# Tuning a minibinder against a Fictibacillus HPr domain-containing protein

The target is an HPr domain-containing protein from Fictibacillus: MLKEAAKMKVICRTPLFAGNAGDVVRFFEKYEERVYVKKGGHTANGKSLLGLIALSCYPDSELDVICEPHNPSFYEELFTIGIFQRLPQ

The starting binder is: NPSERRARRLKEIEEDLEGAKRILEILENRPEEKLGGVDEVIDIVIDQLEKMIEELENMEPDESQRRAAESGLRQARYYLRAFRRRKRRRAAQ

Predicted structure:
Amino acid sequence: MLKEAAKMKVICRTPLFAGNAGDVVRFFEKYEERVYVKKGGHTANGKSLLGLIALSCYPDSELDVICEPHNPSFYEELFTIGIFQRLPQ
Amino acid sequence: NPSERRARRLKEIEEDLEGAKRILEILENRPEEKLGGVDEVIDIVIDQLEKMIEELENMEPDESQRRAAESGLRQARYYLRAFRRRKRRRAAQ
Repeated sequence: MLKEAAKMKVICRTPLFAGNAGDVVRFFEKYEERVYVKKGGHTANGKSLLGLIALSCYPDSELDVICEPHNPSFYEELFTIGIFQRLPQ
Repeated sequence: NPSERRARRLKEIEEDLEGAKRILEILENRPEEKLGGVDEVIDIVIDQLEKMIEELENMEPDESQRRAAESGLRQARYYLRAFRRRKRRRAAQ
């Protein structure tokens, strides 16, 4: 119930390996909120480098990004780092 | 508070170790279809585990945190050996 309203669907434009995963973790670590990333049936702590790599994200992977508690500024800034593309709606 | 920071850090380490476990499973089961650069990923995991081990070896956990720190260190050393073995095997081909 609580989680369906808080998530943002995105497309990952680049693989989440190597330096790109590190850039994502550094971005998420700026926020005190808990951040999760979901792909298929797997969920990772967004602040865990090895957790993100283990999601096996390749270009054009569709992900859910979840910020708890909800922070609209987090979602607005998410698309400024050049790794994620906002899905319409 | 230093104790709360250590607790959070130990929790983050546990999550990273679970990531290492999953990556090792991927490496055993069709790695090229699931990872973009197998050798680069192996190098990243080794680097992260080496840093994690040094952090854990220098950590002075409270008595309530000692079990988690010892478990983390054992696991990090186990995975470090496993990833180093895989790196050596790939280099020998």

All structures and binding changes here are computed predictions, with no measurement to confirm them.

## Design 1

The binder's swaps are valine 41 to isoleucine and glutamine 75 to glutamate. In the starting binder, our reference, Val41 in helix 2 rests against the target's Ile53, while Gln75 in helix 3 has no lasting contact. Is predicted binding better, worse or tied?

Tied, so the reference stays. Ile41 also reaches the target's Phe17, to no evident advantage, and Glu75 remains off the interface.

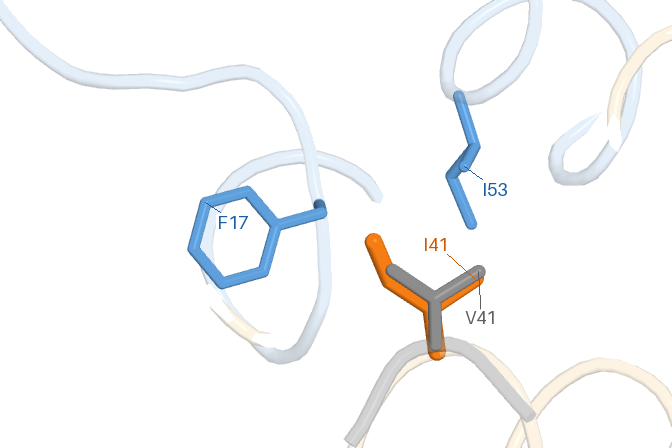
Valine 41 to isoleucine beside the target's Phe17 and Ile53, with the old side chain gray, the new one orange and target residues blue. Each close-up shows one of several predicted models, with close polar atoms joined by dashes; the text counts only contacts that most of the models share.

## Design 2

The binder's loop takes lysine 34 to histidine and leucine 35 to isoleucine. Lys34 grazes the target's Phe17, and Leu35 leans on it. Does this design gain or lose affinity?

Neither, by prediction, and the swaps are dropped. His34 makes a backbone hydrogen bond with the target's Tyr58, and Ile35 shifts to Ser56, apparently an even trade.

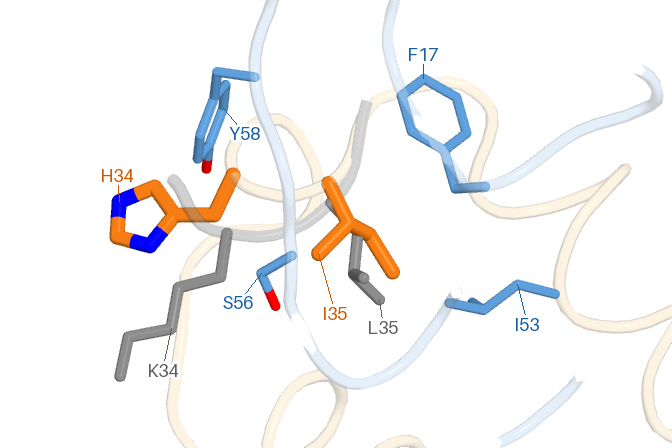
Lysine 34 to histidine and leucine 35 to isoleucine, with target Phe17, Ile53, Ser56 and Tyr58.

## Design 3

Ala20, in the binder's helix 1, just brushes the target's Leu50. Would alanine 20 to serine hurt binding?

Yes, it is predicted to hurt, so alanine stays. Ser20 brushes the same leucine, and the binder's Arg22 even gains a hydrogen bond to the target's Ala54 backbone. The contacts don't explain the loss, though serine is more polar and less helix-friendly than alanine.

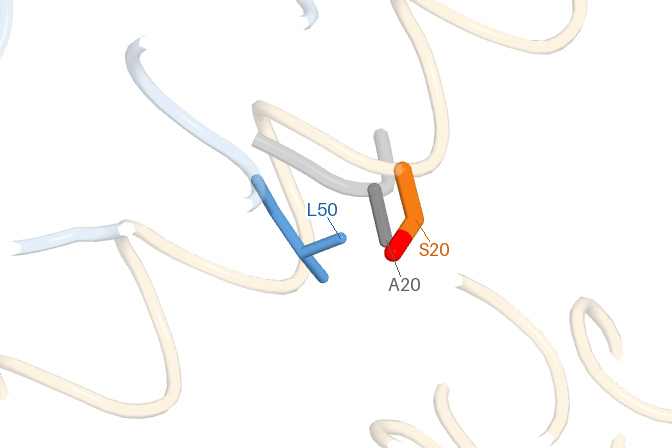
Alanine 20 to serine beside target Leu50.

## Design 4

The binder's loop residue Glu33 has no persistent contact with the target. Does glutamate 33 to lysine strengthen binding?

No, modelled binding stays about the same, and the reference stands. Lys33 finds no partner either, which probably leaves the charge reversal little to act on.

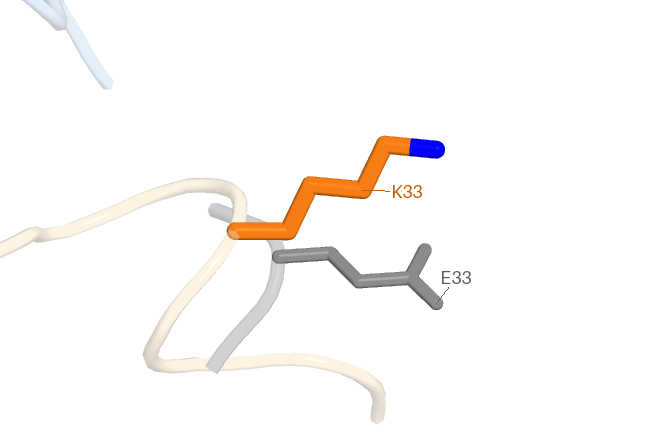
Glutamate 33 to lysine, with no target residue close enough to draw.

## Design 5

The binder takes aspartate 16 to glycine in helix 1 and glutamine 48 to glutamate in helix 2. Asp16 hydrogen-bonds to the target's Ser48, while the binder's Gln48 lies against target Leu49 and Leu50. Does the binder become less sticky?

No, it is predicted to be about equally sticky, and neither swap is kept. Gly16 only skims the target's Ser48 and Leu50, while Glu48 retains both leucine contacts. The lost hydrogen bond seems dispensable here, unless the swaps offset each other.

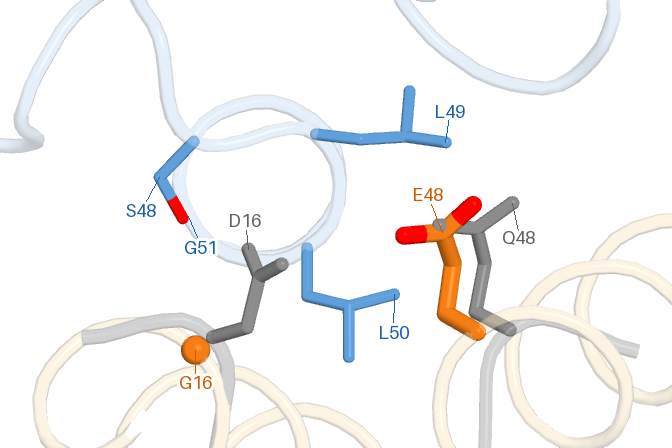
Aspartate 16 to glycine and glutamine 48 to glutamate, with target Ser48, Leu49, Leu50 and Gly51.

## Design 6

Glu12, in the binder's helix 1, has no regular partner on the target. After glutamate 12 to valine, does binding go down?

No, computed binding goes up, and this becomes the reference. Val12 settles against the target's Ser48, and the binder's Asp16 gains backbone-involving hydrogen bonds with target Ser48 and Leu50. A compact nonpolar side chain may let the helix seat more snugly than a long charged one does.

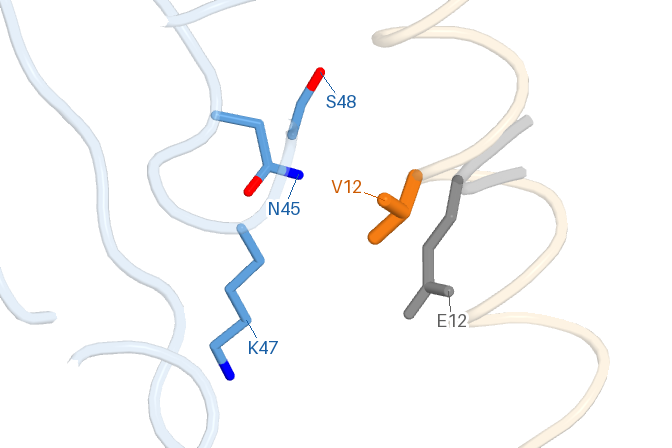
Glutamate 12 to valine, with target Asn45, Lys47 and Ser48.

## Design 7

The binder takes isoleucine 23 to tryptophan and leucine 35 to methionine. Ile23 in helix 1 nestles against the target's Leu50, Ile53 and Ala54, while Leu35 now only grazes Phe17, Ile53 and Ser56. Better, worse or a tie?

Far worse in the prediction, so both are discarded. Trp23 hydrogen-bonds to the target's Ile53 backbone but loses Leu50, and Met35 merely skims Tyr58. The large ring may fit this hydrophobic patch poorly, though neither swap is tested alone.

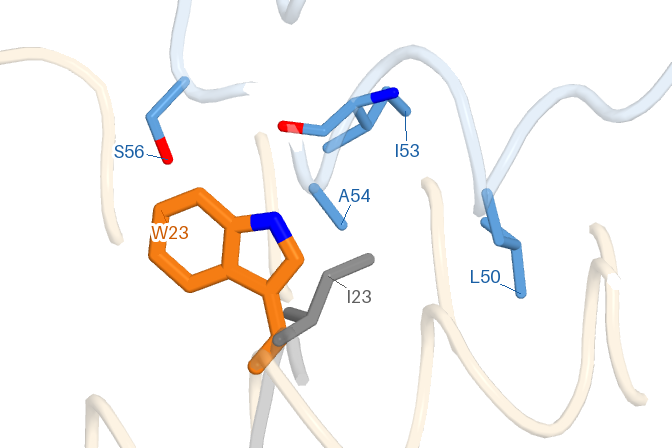
Isoleucine 23 to tryptophan, with target Leu50, Ile53, Ala54 and Ser56.

## Design 8

The binder takes isoleucine 26 to threonine and valine 45 to phenylalanine. Ile26 in helix 1 brushes the target's Ala54 and Ser56, and Val45 in helix 2 meets Leu50. Is affinity gained or lost?

A large loss is predicted, and the reference holds. Thr26 loses touch with the target, while Phe45 contacts its Leu50 and Ile53. Crowding by the ring or lost hydrophobic support at position 26 could be responsible.

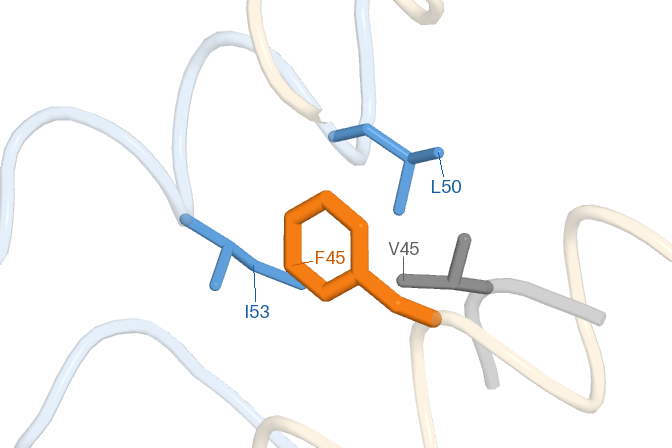
Valine 45 to phenylalanine, with target Leu50 and Ile53.

## Design 9

The binder's loop takes glutamate 33 to lysine and lysine 34 to tyrosine. Glu33 has no stable contact, while Lys34 makes a backbone hydrogen bond with the target's Ser56. Would these swaps hurt?

No, they are expected to help, and both enter the reference. Lys33 rests on the target's Ser56, while Tyr34 covers Phe17, Ile53 and Ser56 and hydrogen-bonds to the Ile53 backbone. Nearby, the binder's Leu35, Glu40 and Ile44 gain contacts.

Tyrosine plausibly suits this spot by pairing a nonpolar ring with a hydroxyl. Lys33 alone made no clear difference earlier, but it could still contribute beside Tyr34.

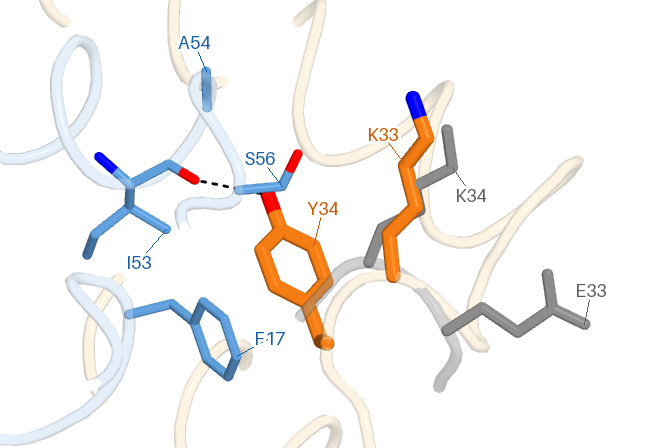
Glutamate 33 to lysine and lysine 34 to tyrosine, with target Phe17, Ile53, Ala54 and Ser56.

## Design 10

The binder's helix 1 takes arginine 22 to valine and isoleucine 23 to asparagine. Both old residues touch the target's Ala54, and Ile23 also meets Leu50 and Ile53. Does this strengthen binding?

No, modelled binding weakens, and neither is kept. Val22 still touches Ala54. Asn23 keeps Ile53 and Ala54 but trades packing against Leu50 for a hydrogen bond to its backbone, and the binder's Tyr34 loses its hold on target Ile53 and Ser56. A polar amide may be a poor match for this greasy patch, although Val22 could share the blame.

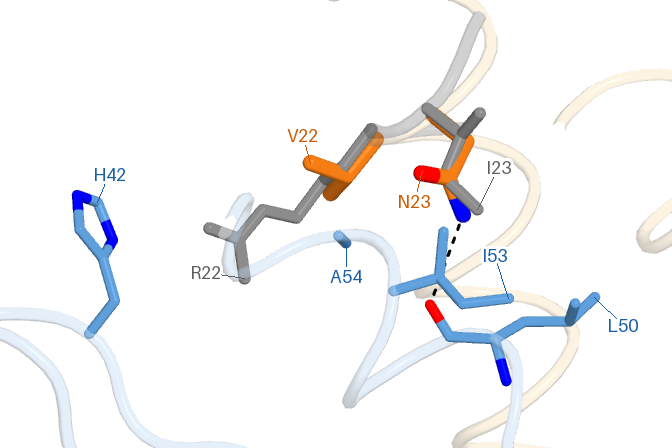
Arginine 22 to valine and isoleucine 23 to asparagine, with target His42, Leu50, Ile53 and Ala54.

## Design 11

The binder's loop residue Leu35 leans on the target's Phe17. With leucine 35 to glycine, is the binder less sticky?

No, it is computed to stick about as well, and the reference is unchanged. Gly35 gives up the contact, while the binder's Val41 picks up target Ile53. The leucine appears to carry little of the load.

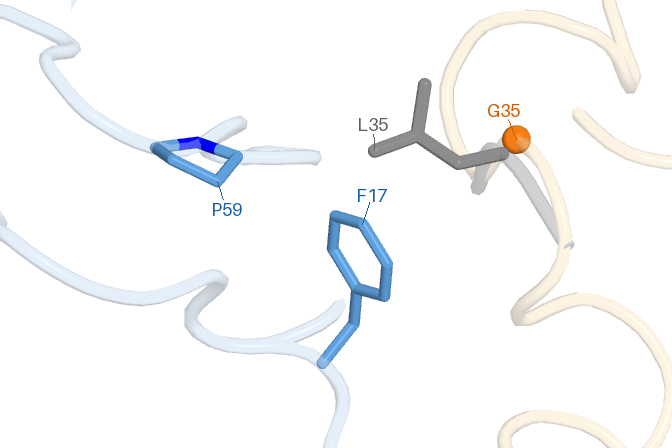
Leucine 35 to glycine, with target Phe17 and Pro59.

## Design 12

The binder takes glutamate 15 to aspartate and isoleucine 44 to threonine. Glu15 in helix 1 touches and hydrogen-bonds to the target's Asn45, while Ile44 in helix 2 meets Ala18 and Ile53. Does binding go down?

No, predicted binding goes up, making this the reference. Asp15 keeps its hold on Asn45, and Thr44 retains only Ile53. The binder's Val12 gains target Lys47, while its Glu40 loses a hydrogen bond to the target's Gly19 backbone. Smaller side chains may allow a closer fit, but the contacts single out neither swap.

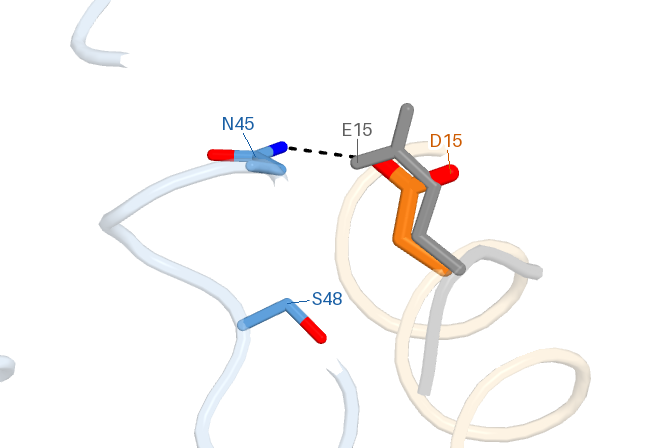
Glutamate 15 to aspartate, with target Asn45 and Ser48.

## Design 13

The binder takes aspartate 15 to alanine and lysine 33 to arginine. Asp15 hydrogen-bonds to the target's Asn45, and Lys33 rests on Ser56. Is the result better, worse or tied?

A predicted tie, so neither is adopted. Ala15 only skims the target's Asn45, Ser48 and Gly51. Arg33 adds a hydrogen bond to Ser56 but nears the target's like-charged Lys39, so gains and losses may cancel.

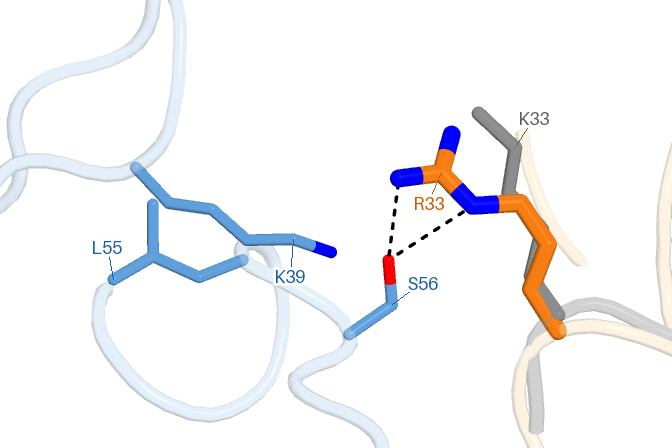
Lysine 33 to arginine, with target Lys39, Leu55 and Ser56.

## Design 14

The binder's Lys33 sits against the target's Ser56. Does lysine 33 to arginine, on its own, gain or lose affinity?

Neither is predicted, and lysine stays. Arg33 makes the same contact, so either long, positive side chain seems to serve. Together with design 13, this suggests the binder's Asp15 hydrogen bond is not essential.

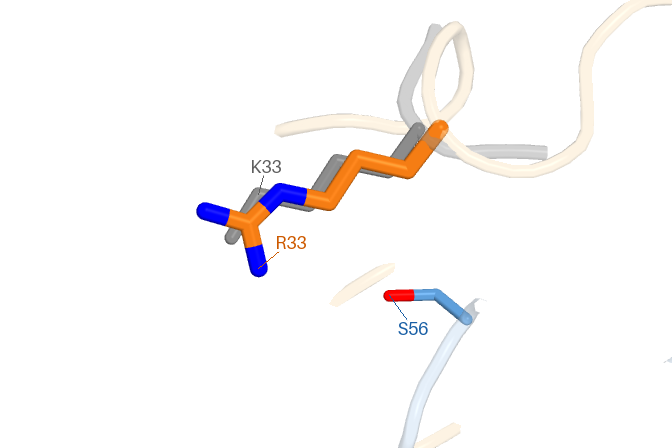
Lysine 33 to arginine beside target Ser56.

## Design 15

The binder takes aspartate 16 to leucine and leucine 35 to valine. Asp16 hydrogen-bonds to the target's Ser48 and to the backbone of Leu49 and Leu50, while Leu35 touches Phe17. Would this hurt?

Yes, it is predicted to, and the reference stays. Leu16 touches the target's Ser48 and Leu50 without those hydrogen bonds, and Val35 only grazes Phe17. The binder's Val12 and Asp15 also lose some packing.

Since position 35 tolerates even glycine, suspicion falls on Leu16. Aspartate can cap exposed backbone amides at the start of a target helix. Leucine may shield them from water without bonding to them, whereas the glycine tolerated in design 5 would leave room.

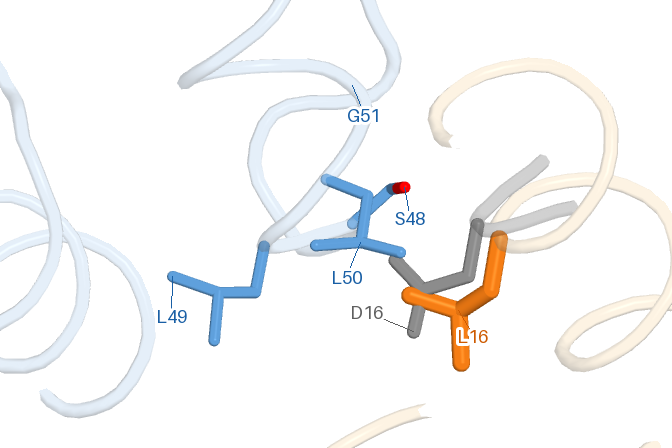
Aspartate 16 to leucine, with target Ser48, Leu49, Leu50 and Gly51.

## Design 16

The binder takes aspartate 16 to tyrosine and arginine 22 to leucine. Asp16 hydrogen-bonds to the target's Ser48, Leu49 and Leu50, and Arg22 lies against Ala54. Does this strengthen binding?

No, predicted binding is far weaker, and both are dropped. The complex cannot be modelled reliably, so the new contacts are unknown. Tyrosine may be too bulky for the aspartate's niche, but Leu22 could also contribute.

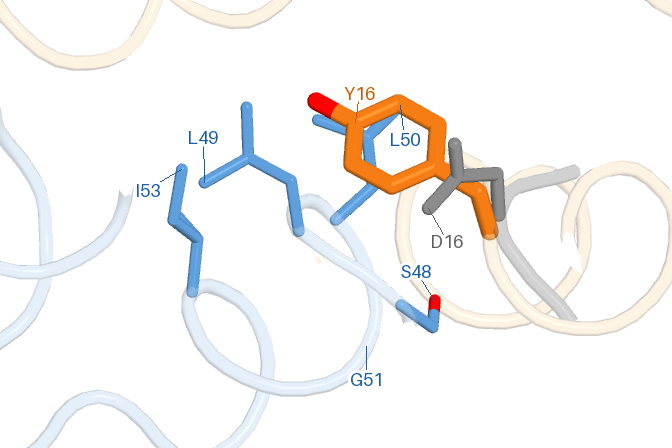
Aspartate 16 to tyrosine laid onto the earlier design's pose, with target Ser48, Leu49, Leu50, Gly51 and Ile53.

## What does this target want from a binder?

The best overall is design 12, carrying Val12, Asp15, Lys33, Tyr34 and Thr44: NPSERRARRLKVIEDDLEGAKRILEILENRPEKYLGGVDEVIDTVIDQLEKMIEELENMEPDESQRRAAESGLRQARYYLRAFRRRKRRRAAQ

It is predicted to bind far better than the start, with a confidently modelled interface.

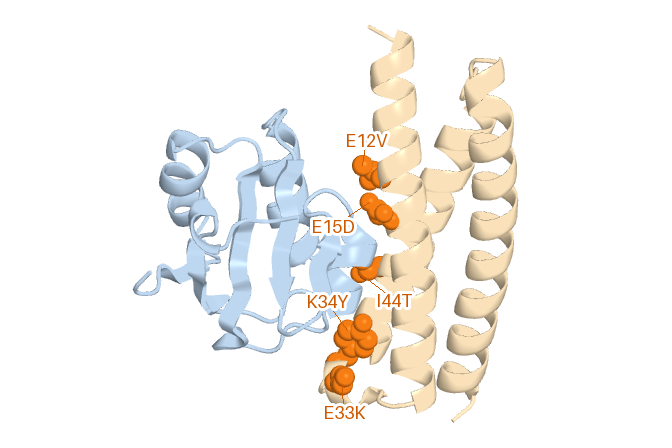
The whole final complex, with the target pale blue, the binder pale orange and side chains that differ from the start as orange spheres.

The predictions favor covering the target's Leu50, Ile53 and Ala54 with moderately sized nonpolar side chains, chiefly the binder's Ile23, Val41 and Val45. Near the target's Lys47 to Leu50, they favor a binder with compact Val12 and hydrogen-bonding Asp16. In the binder's loop, they favor Tyr34 across target Phe17 and Ile53, beside lysine or arginine at 33. Binder Asp15 and Thr44 help as a pair, while position 35 is forgiving.

They argue against serine at binder position 20. Less certainly, since these come from paired swaps, they discourage bulky hydrophobic residues at 16, large rings at 23 or 45, and polar residues at 23 or 26.